# Reading a nanobody interface on a polyketide cyclase

An arginine on a strand of the target, a bacterial polyketide cyclase, offers a binder a positive charge, hydrogen-bond donors and a long carbon stem to lean against. The same site includes a loop methionine and a helical stretch of mixed polar and nonpolar side chains.

The target sequence is: MNDIISANKAIVRDFLETAINQGNFDGAAIHFGPRYVQHNPMIGDGVEGIRKHLSELRRQFPELKAEVKRIAADGDLVVAHVHARRSPADPGLAIVDIFRLEDGKLVEHWEVRQSVPDAAVHGNGMF

The starting binder, a 113-residue nanobody, is: QVQLQESGGGLVQPGGSLRLSCAASGTTFYFYAMGWYRQAPGKERELVASITFSGDTKYAESVEGRFTISRDNVKNTLYLQMNSLKPEDTAMYYCRDFETNSWGQGTQVTVSS

Predicted complex (target, then binder):
Amino acid sequence: MNDIISANKAIVRDFLETAINQGNFDGAAIHFGPRYVQHNPMIGDGVEGIRKHLSELRRQFPELKAEVKRIAADGDLVVAHVHARRSPADPGLAIVDIFRLEDGKLVEHWEVRQSVPDAAVHGNGMF
Amino acid sequence: QVQLQESGGGLVQPGGSLRLSCAASGTTFYFYAMGWYRQAPGKERELVASITFSGDTKYAESVEGRFTISRDNVKNTLYLQMNSLKPEDTAMYYCRDFETNSWGQGTQVTVSS
Repeated sequence: MNDIISANKAIVRDFLETAINQGNFDGAAIHFGPRYVQHNPMIGDGVEGIRKHLSELRRQFPELKAEVKRIAADGDLVVAHVHARRSPADPGLAIVDIFRLEDGKLVEHWEVRQSVPDAAVHGNGMF
Repeated sequence: QVQLQESGGGLVQPGGSLRLSCAASGTTFYFYAMGWYRQAPGKERELVASITFSGDTKYAESVEGRFTISRDNVKNTLYLQMNSLKPEDTAMYYCRDFETNSWGQGTQVTVSS
């Protein structure tokens, strides 16, 4: 049981690294289950939906990086707190990705996003 | 905030064509999904076409087959190619960014017989 949670977190880390940081969707696609339900209303459903979206992101932003800042799991859910940047100088975007896994495979996804502002009311940073 | 500026409207005869453009700018990471709406006098604003960042499109039944939505993600520009125009297409046309719910000022399309 404890190993399943650790394995699920590792799968999400590997998926984000492979699909986004390496731009290797086909290598990352081994992680998808028989279905992949998308809840971001701006991304197409299924594996083809996320394939098209990430392919266009990589084409537009070849230096795109996603850095996992925190990762937690509860049951079959993995929650990743991510700093995405289009280039090294980009302040970027804070993303929380929520994945549901079945049998070690990604089957469902939600996300929320927040722009990293150029000013803050404190000195702690956003991450 | 995003800024949206439409252009390309005008007066055209029935059966003619127009191409609308919407220049998008601002502080967003990238423009997710965008769309064209139109509003005829005395009517509510209605969705004409939408397109996702990755290029998936939807059209209102009244324009399907005649209008084509497209986008250039490098220039951050949204387009609407309008062919076989009819008097019923006469309206103010608006560009919308769906994530921020931002609108442009609109560009007038008039199809007169």

Numbering runs sequentially along each chain and follows no antibody scheme. All structures and outcomes here are computed, and none is confirmed by experiment.

At the start, the binder's CDR1 loop reaches target Arg113, Met42 and a patch around Leu93. CDR2 meets the target's helical residues, and CDR3 also touches Met42. Each candidate is made from the incumbent, the best design so far, and compared with it.

## Tyr32 to Leu

Binder Tyr32, in CDR1, hydrogen-bonds to target Asn40, Glu111 and Arg113 and rests against Met42, His53 and Arg113. Does changing it to Leu strengthen binding?

Yes, predicted binding strengthens, and this candidate becomes the incumbent. Leu32 gives up the hydrogen bonds but stays against target Met42 and Arg113. Binder Tyr30 gains a backbone hydrogen bond to Arg113, and binder Glu99 reaches Met42. A smaller nonpolar side chain may let the loop settle more comfortably.

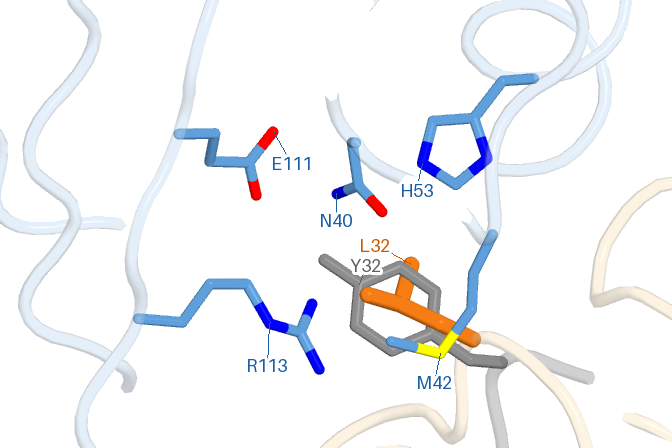
Tyr32 to Leu, with the old side chain gray, the new one orange, and target Asn40, Met42, His53, Glu111 and Arg113 blue. These views use one predicted model apiece and draw its polar contacts as dashes; the text counts only contacts that most of the models share.

## Thr28 to Glu and Ala33 to Gly

In CDR1, Thr28 grazes target Arg113 and Ser115, while Ala33 lies against Met42. What impact does changing them to Glu and Gly have on binding strength?

Computed binding strength increases, and both changes carry forward. Glu28 brushes target Arg86 and Ser115, Gly33 only skims Met42, and binder Glu99 leaves Met42. A negative charge near arginines or a more flexible backbone could help, but neither change can be credited alone.

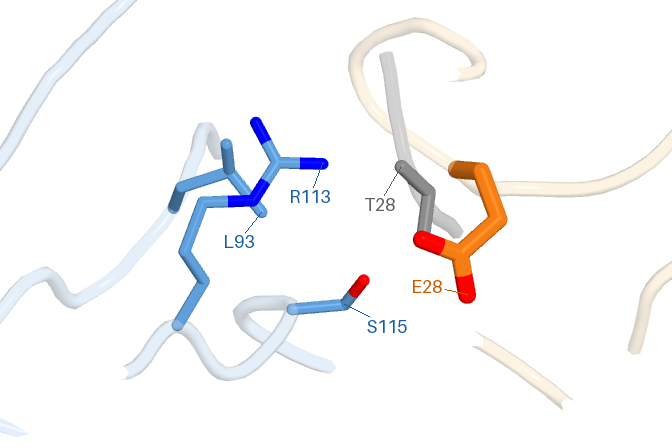
Thr28 to Glu, with target Leu93, Arg113 and Ser115.

## Leu32 to Phe

Binder Leu32 sits against target Met42 and Arg113. Is it true that changing it to Phe would leave binding unaffected?

No, binding is predicted to drop, so Leu stays. Phe32 keeps those partners and adds target His53, while binder Tyr30 loses its side-chain hydrogen bonds to His53 and Arg113. The larger, rigid ring may crowd this part of the interface.

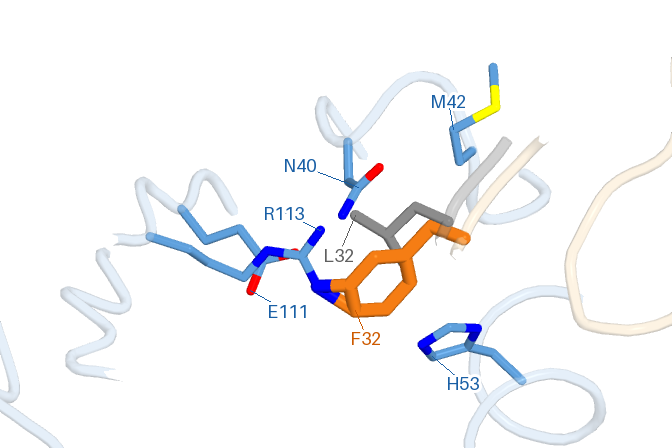
Leu32 to Phe, with target Met42, His53 and Arg113.

## Leu32 to Tyr and Gly33 to Ala

Binder Leu32 contacts target Met42 and Arg113, and Gly33 lightly touches Met42. How does restoring the original Tyr and Ala alter recognition of the target?

Modelled recognition worsens sharply, and the incumbent stands. Tyr32 recovers its hydrogen bonds to target Asn40, Glu111 and Arg113, and Ala33 only grazes Met42. However, binder Tyr30 loses its packing and backbone bond with Arg113, and binder Thr52 leaves Met42. This fits the idea that a ring at position 32 unsettles its neighbours, though Ala33 may contribute.

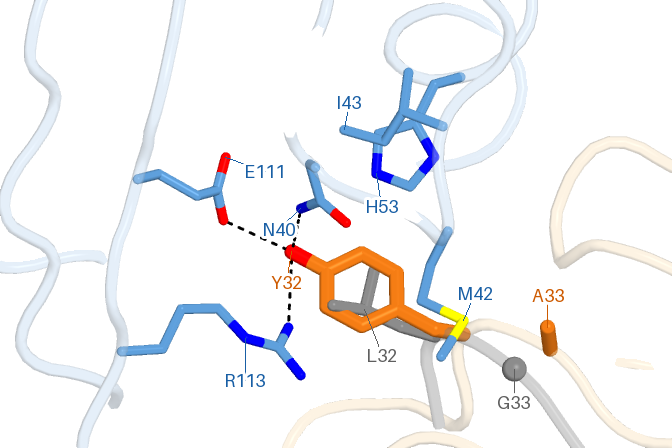
Leu32 to Tyr and Gly33 to Ala, with target Asn40, Met42, Glu111 and Arg113.

## Thr52 to Val

Binder Thr52, in CDR2, leans on target Met42. Is changing it to Val beneficial, detrimental or neutral?

It is about neutral in the prediction, and the incumbent keeps Thr. Val52 still meets target Met42. Valine has threonine's branched shape with a methyl in place of the hydroxyl, a difference this particular design seems to tolerate.

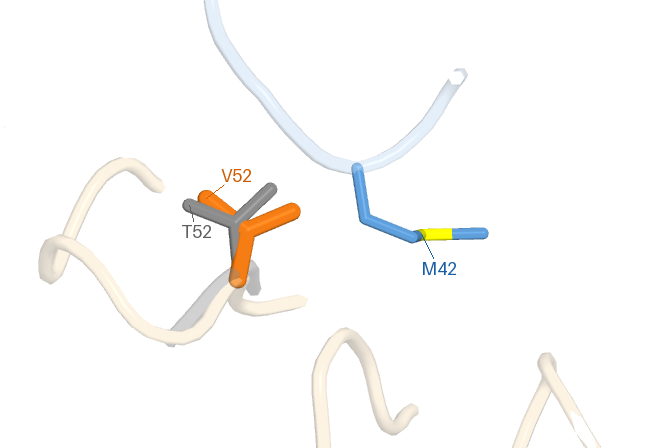
Thr52 to Val, with target Met42.

## Leu32 to Val

Binder Leu32 spans target Met42 and Arg113. Does shortening it to Val strengthen binding?

No, predicted binding gets far weaker, and Leu remains. Val32 loses target Met42 and hardly reaches Arg113. The pose shifts: binder Phe29 leaves target Leu93, and binder Tyr30 meets Arg86 while losing Leu57 and its hydrogen bond to His53. Valine, which branches next to the backbone, is probably too short to fill leucine's place.

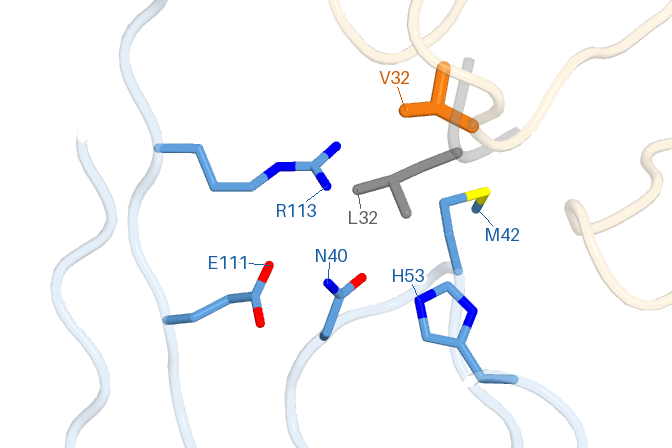
Leu32 to Val, with target Met42, His53 and Arg113.

## Tyr30 to Met

Binder Tyr30, in CDR1, lies among target His53, Leu57, Phe61 and Arg113, hydrogen-bonding to His53 and Arg113. What impact does changing it to Met have on binding strength?

Computed binding strength is essentially unaffected, and Tyr is retained. Met30 holds only target Leu57, and binder Phe53 loses touch with His53. Tyrosine's contacts apparently contribute less than their extent suggests.

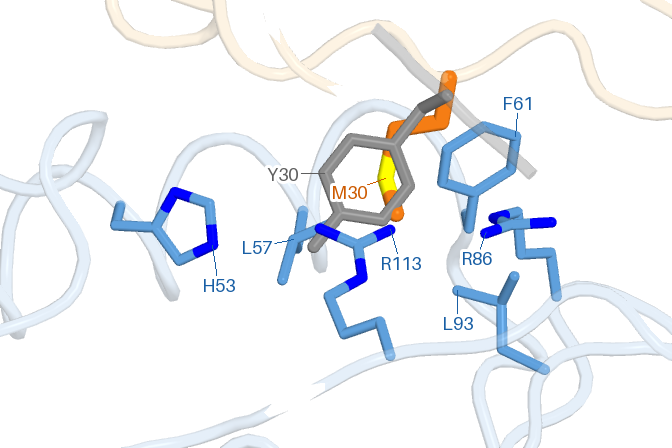
Tyr30 to Met, with target His53, Leu57, Phe61 and Arg113.

## Phe98 to Leu

Binder Phe98, in CDR3, rests on target Met42. Is it true that changing it to Leu would leave binding unaffected?

No, binding is predicted to rise, making this candidate the incumbent. Leu98 keeps the contact with target Met42, and neighbouring binder Glu99 now lies against Arg113. Leucine may supply enough nonpolar surface for the methionine while letting CDR3 sit closer.

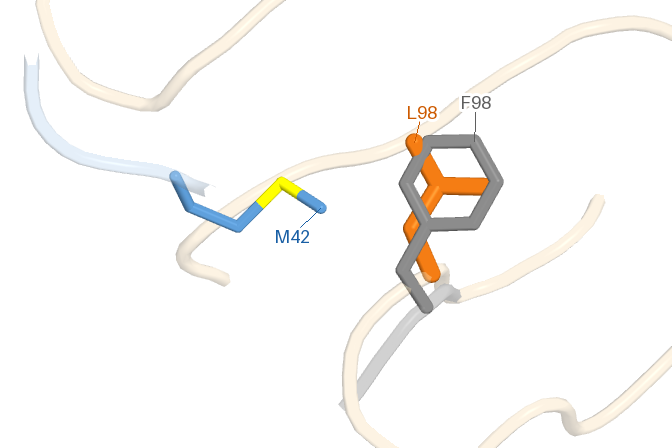
Phe98 to Leu, with target Met42.

## Leu98 to Val

Binder Leu98 now provides that contact with target Met42. How does changing it to Val alter recognition?

Modelled recognition worsens, so Leu98 stays. Val98 has no stable contact with the target, binder Glu99 leaves Arg113, and binder Phe29 leaves Ala84. Both Phe and Leu can reach the methionine, which suggests that valine lacks the length.

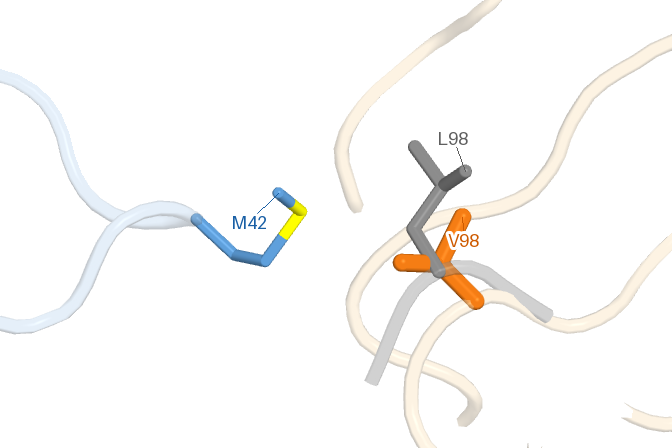
Leu98 to Val, with target Met42.

## Thr52 to Val alongside Leu98

Binder Thr52 still touches target Met42, but the incumbent now carries Leu98. Is changing Thr52 to Val beneficial, detrimental or neutral here?

The prediction is strongly detrimental, and Thr is kept. Val52 retains target Met42, yet binder Phe29, Tyr30 and Glu99 lose packing with Ala84, His53 and Arg113, respectively. Binder positions 52 and 98 share the methionine, so their effects may be coupled, though the local contacts do not explain the drop. A change that is neutral in one design need not be neutral in another.

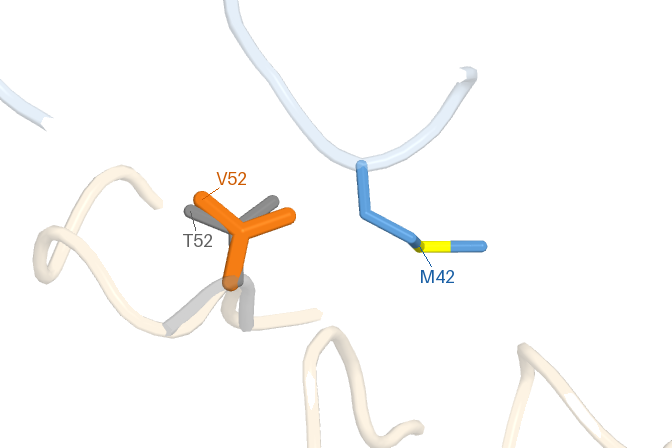
Thr52 to Val, beside target Met42.

## Leu32 to Ile and Phe53 to Leu

Binder Leu32 meets target Met42 and Arg113, while Phe53, in CDR2, covers the target's helical His53, Glu56, Leu57 and Gln60. Does changing them to Ile and Leu strengthen binding?

No, predicted binding gets much weaker, and neither change is kept. Ile32 holds only target Met42, and Leu53 only Glu56 and Leu57. Binder Tyr30 also parts from His53 and Leu57. Both new side chains cover less of the target, but this candidate cannot separate their costs.

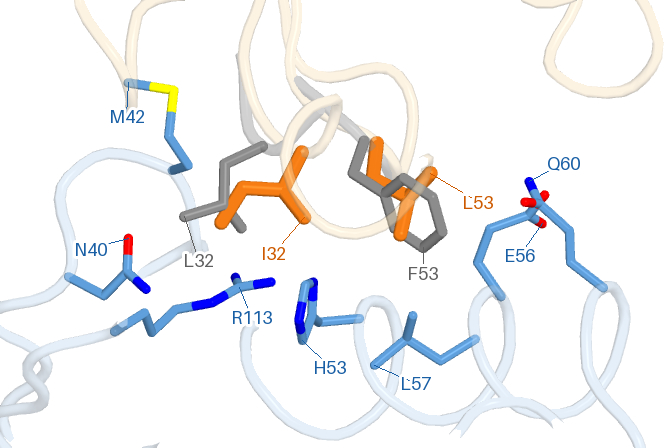
Leu32 to Ile and Phe53 to Leu, with target Met42, His53, Glu56, Leu57, Gln60 and Arg113.

## Phe53 to Leu

Binder Phe53 lies across target His53, Glu56, Leu57 and Gln60. What impact does changing it alone to Leu have on binding strength?

Computed binding strength decreases greatly, and Phe stays. Leu53 again misses target His53 and Gln60. Binder Glu28 gains a hydrogen bond to Ser115, but binder Phe29 loses Arg85 and its backbone bond to Arg86, and binder Tyr30 loses its bond to His53. The broad ring probably braces the binder against the helix. Its loss could account for the previous result, leaving the effect of Ile32 uncertain.

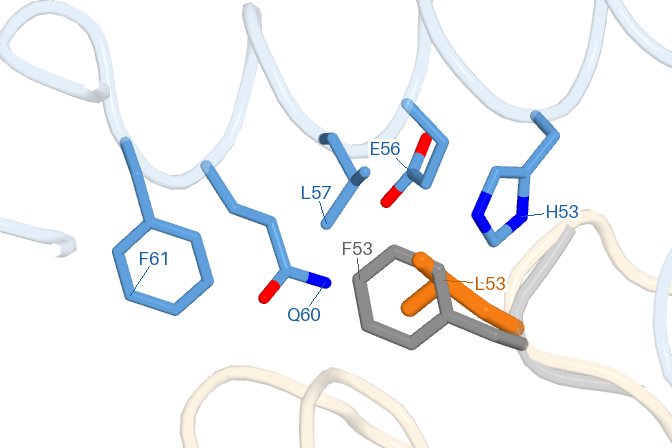
Phe53 to Leu, with target His53, Glu56, Leu57 and Gln60.

## Phe29 to Tyr

Binder Phe29, in CDR1, nestles among target Leu64, Ala84, Arg85, Arg86, Gly92 and Leu93, with a backbone hydrogen bond to Arg86. Is it true that changing it to Tyr would leave binding unaffected?

No, binding is expected to drop, and the incumbent holds. Tyr29 keeps only target Leu93. Binder Phe53 gains target Phe61, but binder Tyr30 and Glu99 lose contacts with His53 and Arg113, respectively. The largely nonpolar pocket probably lacks the room or a polar partner for the added hydroxyl.

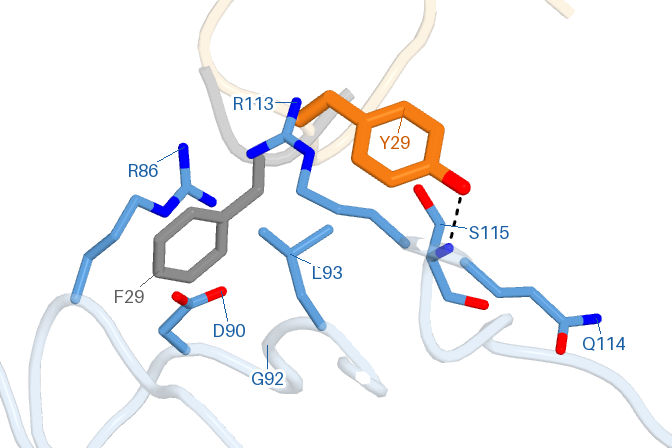
Phe29 to Tyr, with target Arg86, Asp90, Gly92 and Leu93.

## Phe53 to Asp

Binder Phe53 presses against target His53, Glu56, Leu57 and Gln60. How does changing it to Asp alter recognition?

Predicted recognition worsens severely, and the candidate is set aside. The binder cannot be placed reliably, so its new contacts are unknown. Aspartate removes the ring and would bring a negative charge near target Glu56, and either could plausibly hurt.

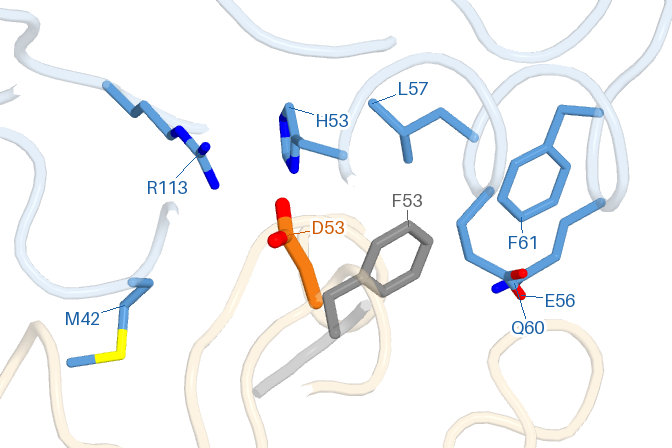
Phe53 to Asp, with target His53, Glu56, Leu57 and Gln60.

## Thr27 to Leu and Leu32 to Ser

In CDR1, Thr27 just brushes target Ser115, while Leu32 rests against Met42 and Arg113. Is changing them to Leu and Ser beneficial, detrimental or neutral?

The pair is computed to be highly detrimental and is dropped. Neither new residue contacts the target consistently. Binder Phe31 meets target Leu57 and Leu93, while binder Phe29 loses Leu64 and its bond to Arg86, and binder Tyr30 its bond to His53. Small, polar serine probably cannot replace leucine's packing, although Leu27 may share the blame.

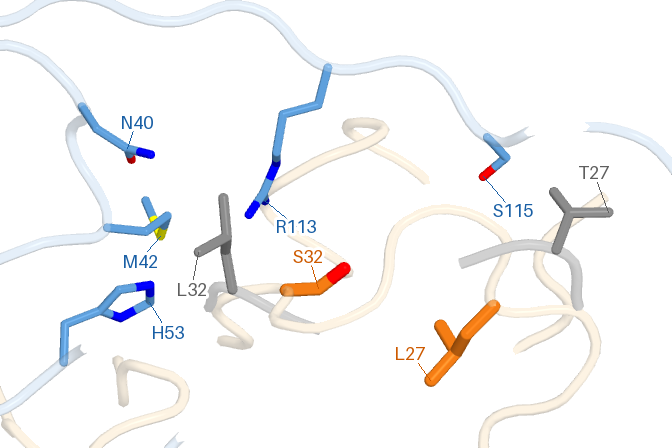
Thr27 to Leu and Leu32 to Ser, with target Met42, Arg113 and Ser115.

## Tyr30 to Ile

Binder Tyr30 touches target His53, Leu57, Phe61 and Arg113, with a hydrogen bond to His53 and a backbone bond to Arg113. Does changing it to Ile strengthen binding?

No, predicted binding stays about the same, and Tyr remains. Ile30 rests on target Leu57 and Phe61, while binder Phe53 and Glu99 lose packing with His53 and Arg113, respectively. As with Met, tyrosine's hydrogen bonds appear dispensable.

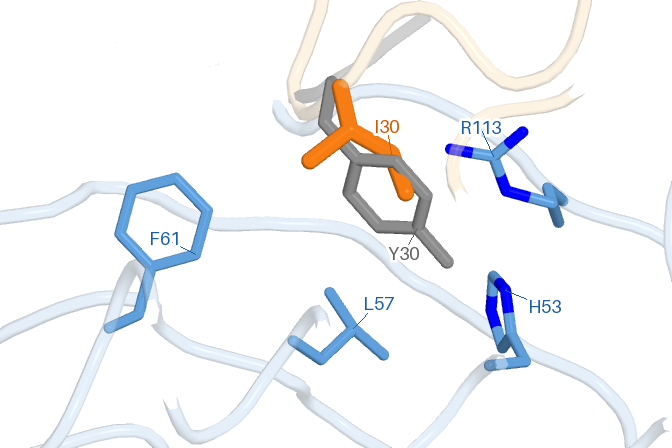
Tyr30 to Ile, with target His53, Leu57, Phe61 and Arg113.

## Thr52 to Val and Ser54 to Ala

In CDR2, Thr52 contacts target Met42, and Ser54 contacts target Lys52. What impact does changing them to Val and Ala have on binding strength?

Modelled binding strength decreases, and neither change carries forward. Both contacts survive, though binder Phe29 leaves target Ala84. Each change removes a hydroxyl, which might affect the loop's shape. The drop is milder than with Val52 alone in this incumbent, so Ala54 may soften it, but the contacts do not show how.

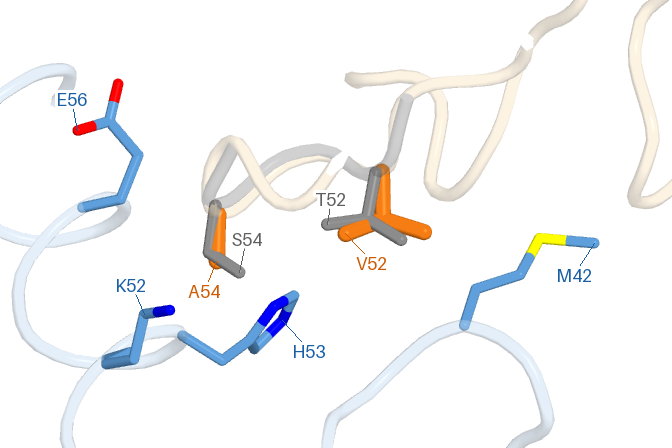
Thr52 to Val and Ser54 to Ala, with target Met42 and Lys52.

## Tyr30 to Asn

Binder Tyr30 bridges target Arg113 and the His53, Leu57 and Phe61 surface. Is it true that changing it to the small, polar Asn would leave binding unaffected?

Yes, predicted binding is essentially unaffected, and the incumbent is unchanged. Asn30 hydrogen-bonds to target Arg113 through both side chain and backbone, while the ring's packing disappears and binder Phe53 leaves His53. Polar contact may make up for the lost surface.

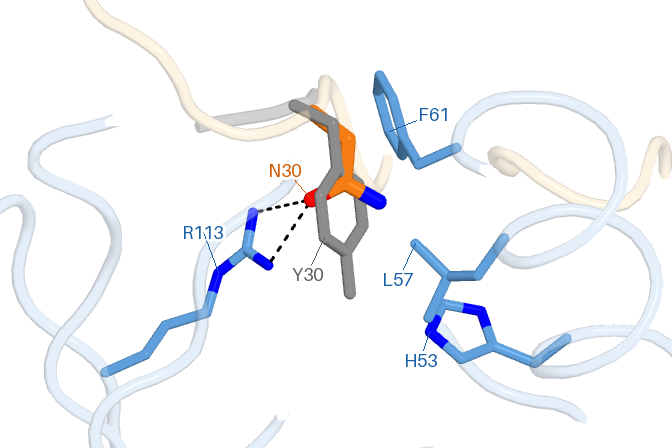
Tyr30 to Asn, with target His53, Leu57, Phe61 and Arg113.

## Tyr30 to His

Binder Tyr30 sets its ring against target His53, Leu57, Phe61 and Arg113. How does changing it to His alter recognition?

Computed recognition worsens greatly, and Tyr is kept. His30 makes only a hydrogen bond to target Arg113, and binder Glu99 no longer rests against that arginine. Histidine keeps neither the nonpolar packing of Met and Ile nor the backbone bond of Asn. That may matter, though the contacts do not fully explain so large a loss.

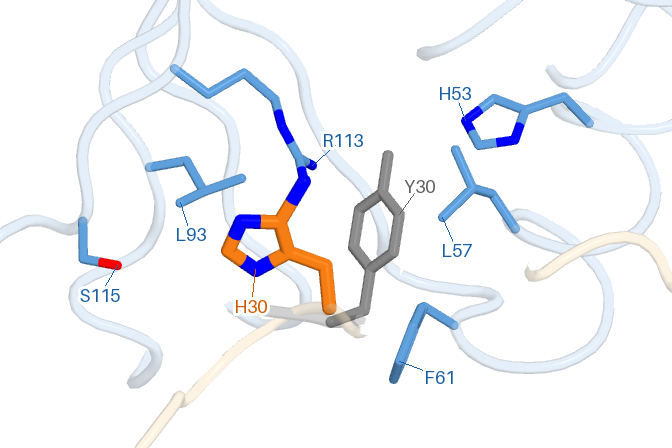
Tyr30 to His, with target His53, Leu57, Phe61 and Arg113.

## The resulting design

The best design overall is the Phe98 to Leu candidate, which also carries Thr28 to Glu, Tyr32 to Leu and Ala33 to Gly. It is predicted to bind far better than the start, with moderate confidence in the modelled interface.

Its sequence is: QVQLQESGGGLVQPGGSLRLSCAASGTEFYFLGMGWYRQAPGKERELVASITFSGDTKYAESVEGRFTISRDNVKNTLYLQMNSLKPEDTAMYYCRDLETNSWGQGTQVTVSS

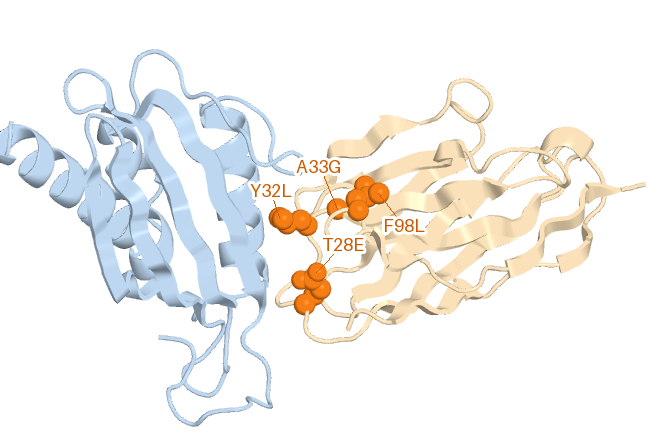
The final complex, with the target pale blue, the binder pale orange and side chains that differ from the start as orange spheres.

## What this target wants from a binder

The predictions favor phenylalanine anchors at binder position 29, in the pocket around target Leu64 and Leu93, and at position 53, across the helix. Around target Met42 they favor medium-sized nonpolar side chains with enough reach, namely Leu32 and Leu98, accompanied by Thr52. Binder Glu28 and Gly33 are favored as a pair. Position 30 is more permissive, accepting Tyr, Met, Ile or Asn.

The final model also has salt bridges from binder Asp56 to target Lys52 and from binder Glu99 to target Arg113, plus a hydrogen bond from framework Asn73 to target Glu56. No candidate changes these binder residues, so their importance is untested.

The predictions argue against rings at binder position 32, Val at 32 or 98, Tyr at 29, His at 30, Leu or Asp at 53, and Val at 52 once Leu98 is present. Overall, they favor a close nonpolar fit over additional side-chain hydrogen bonds.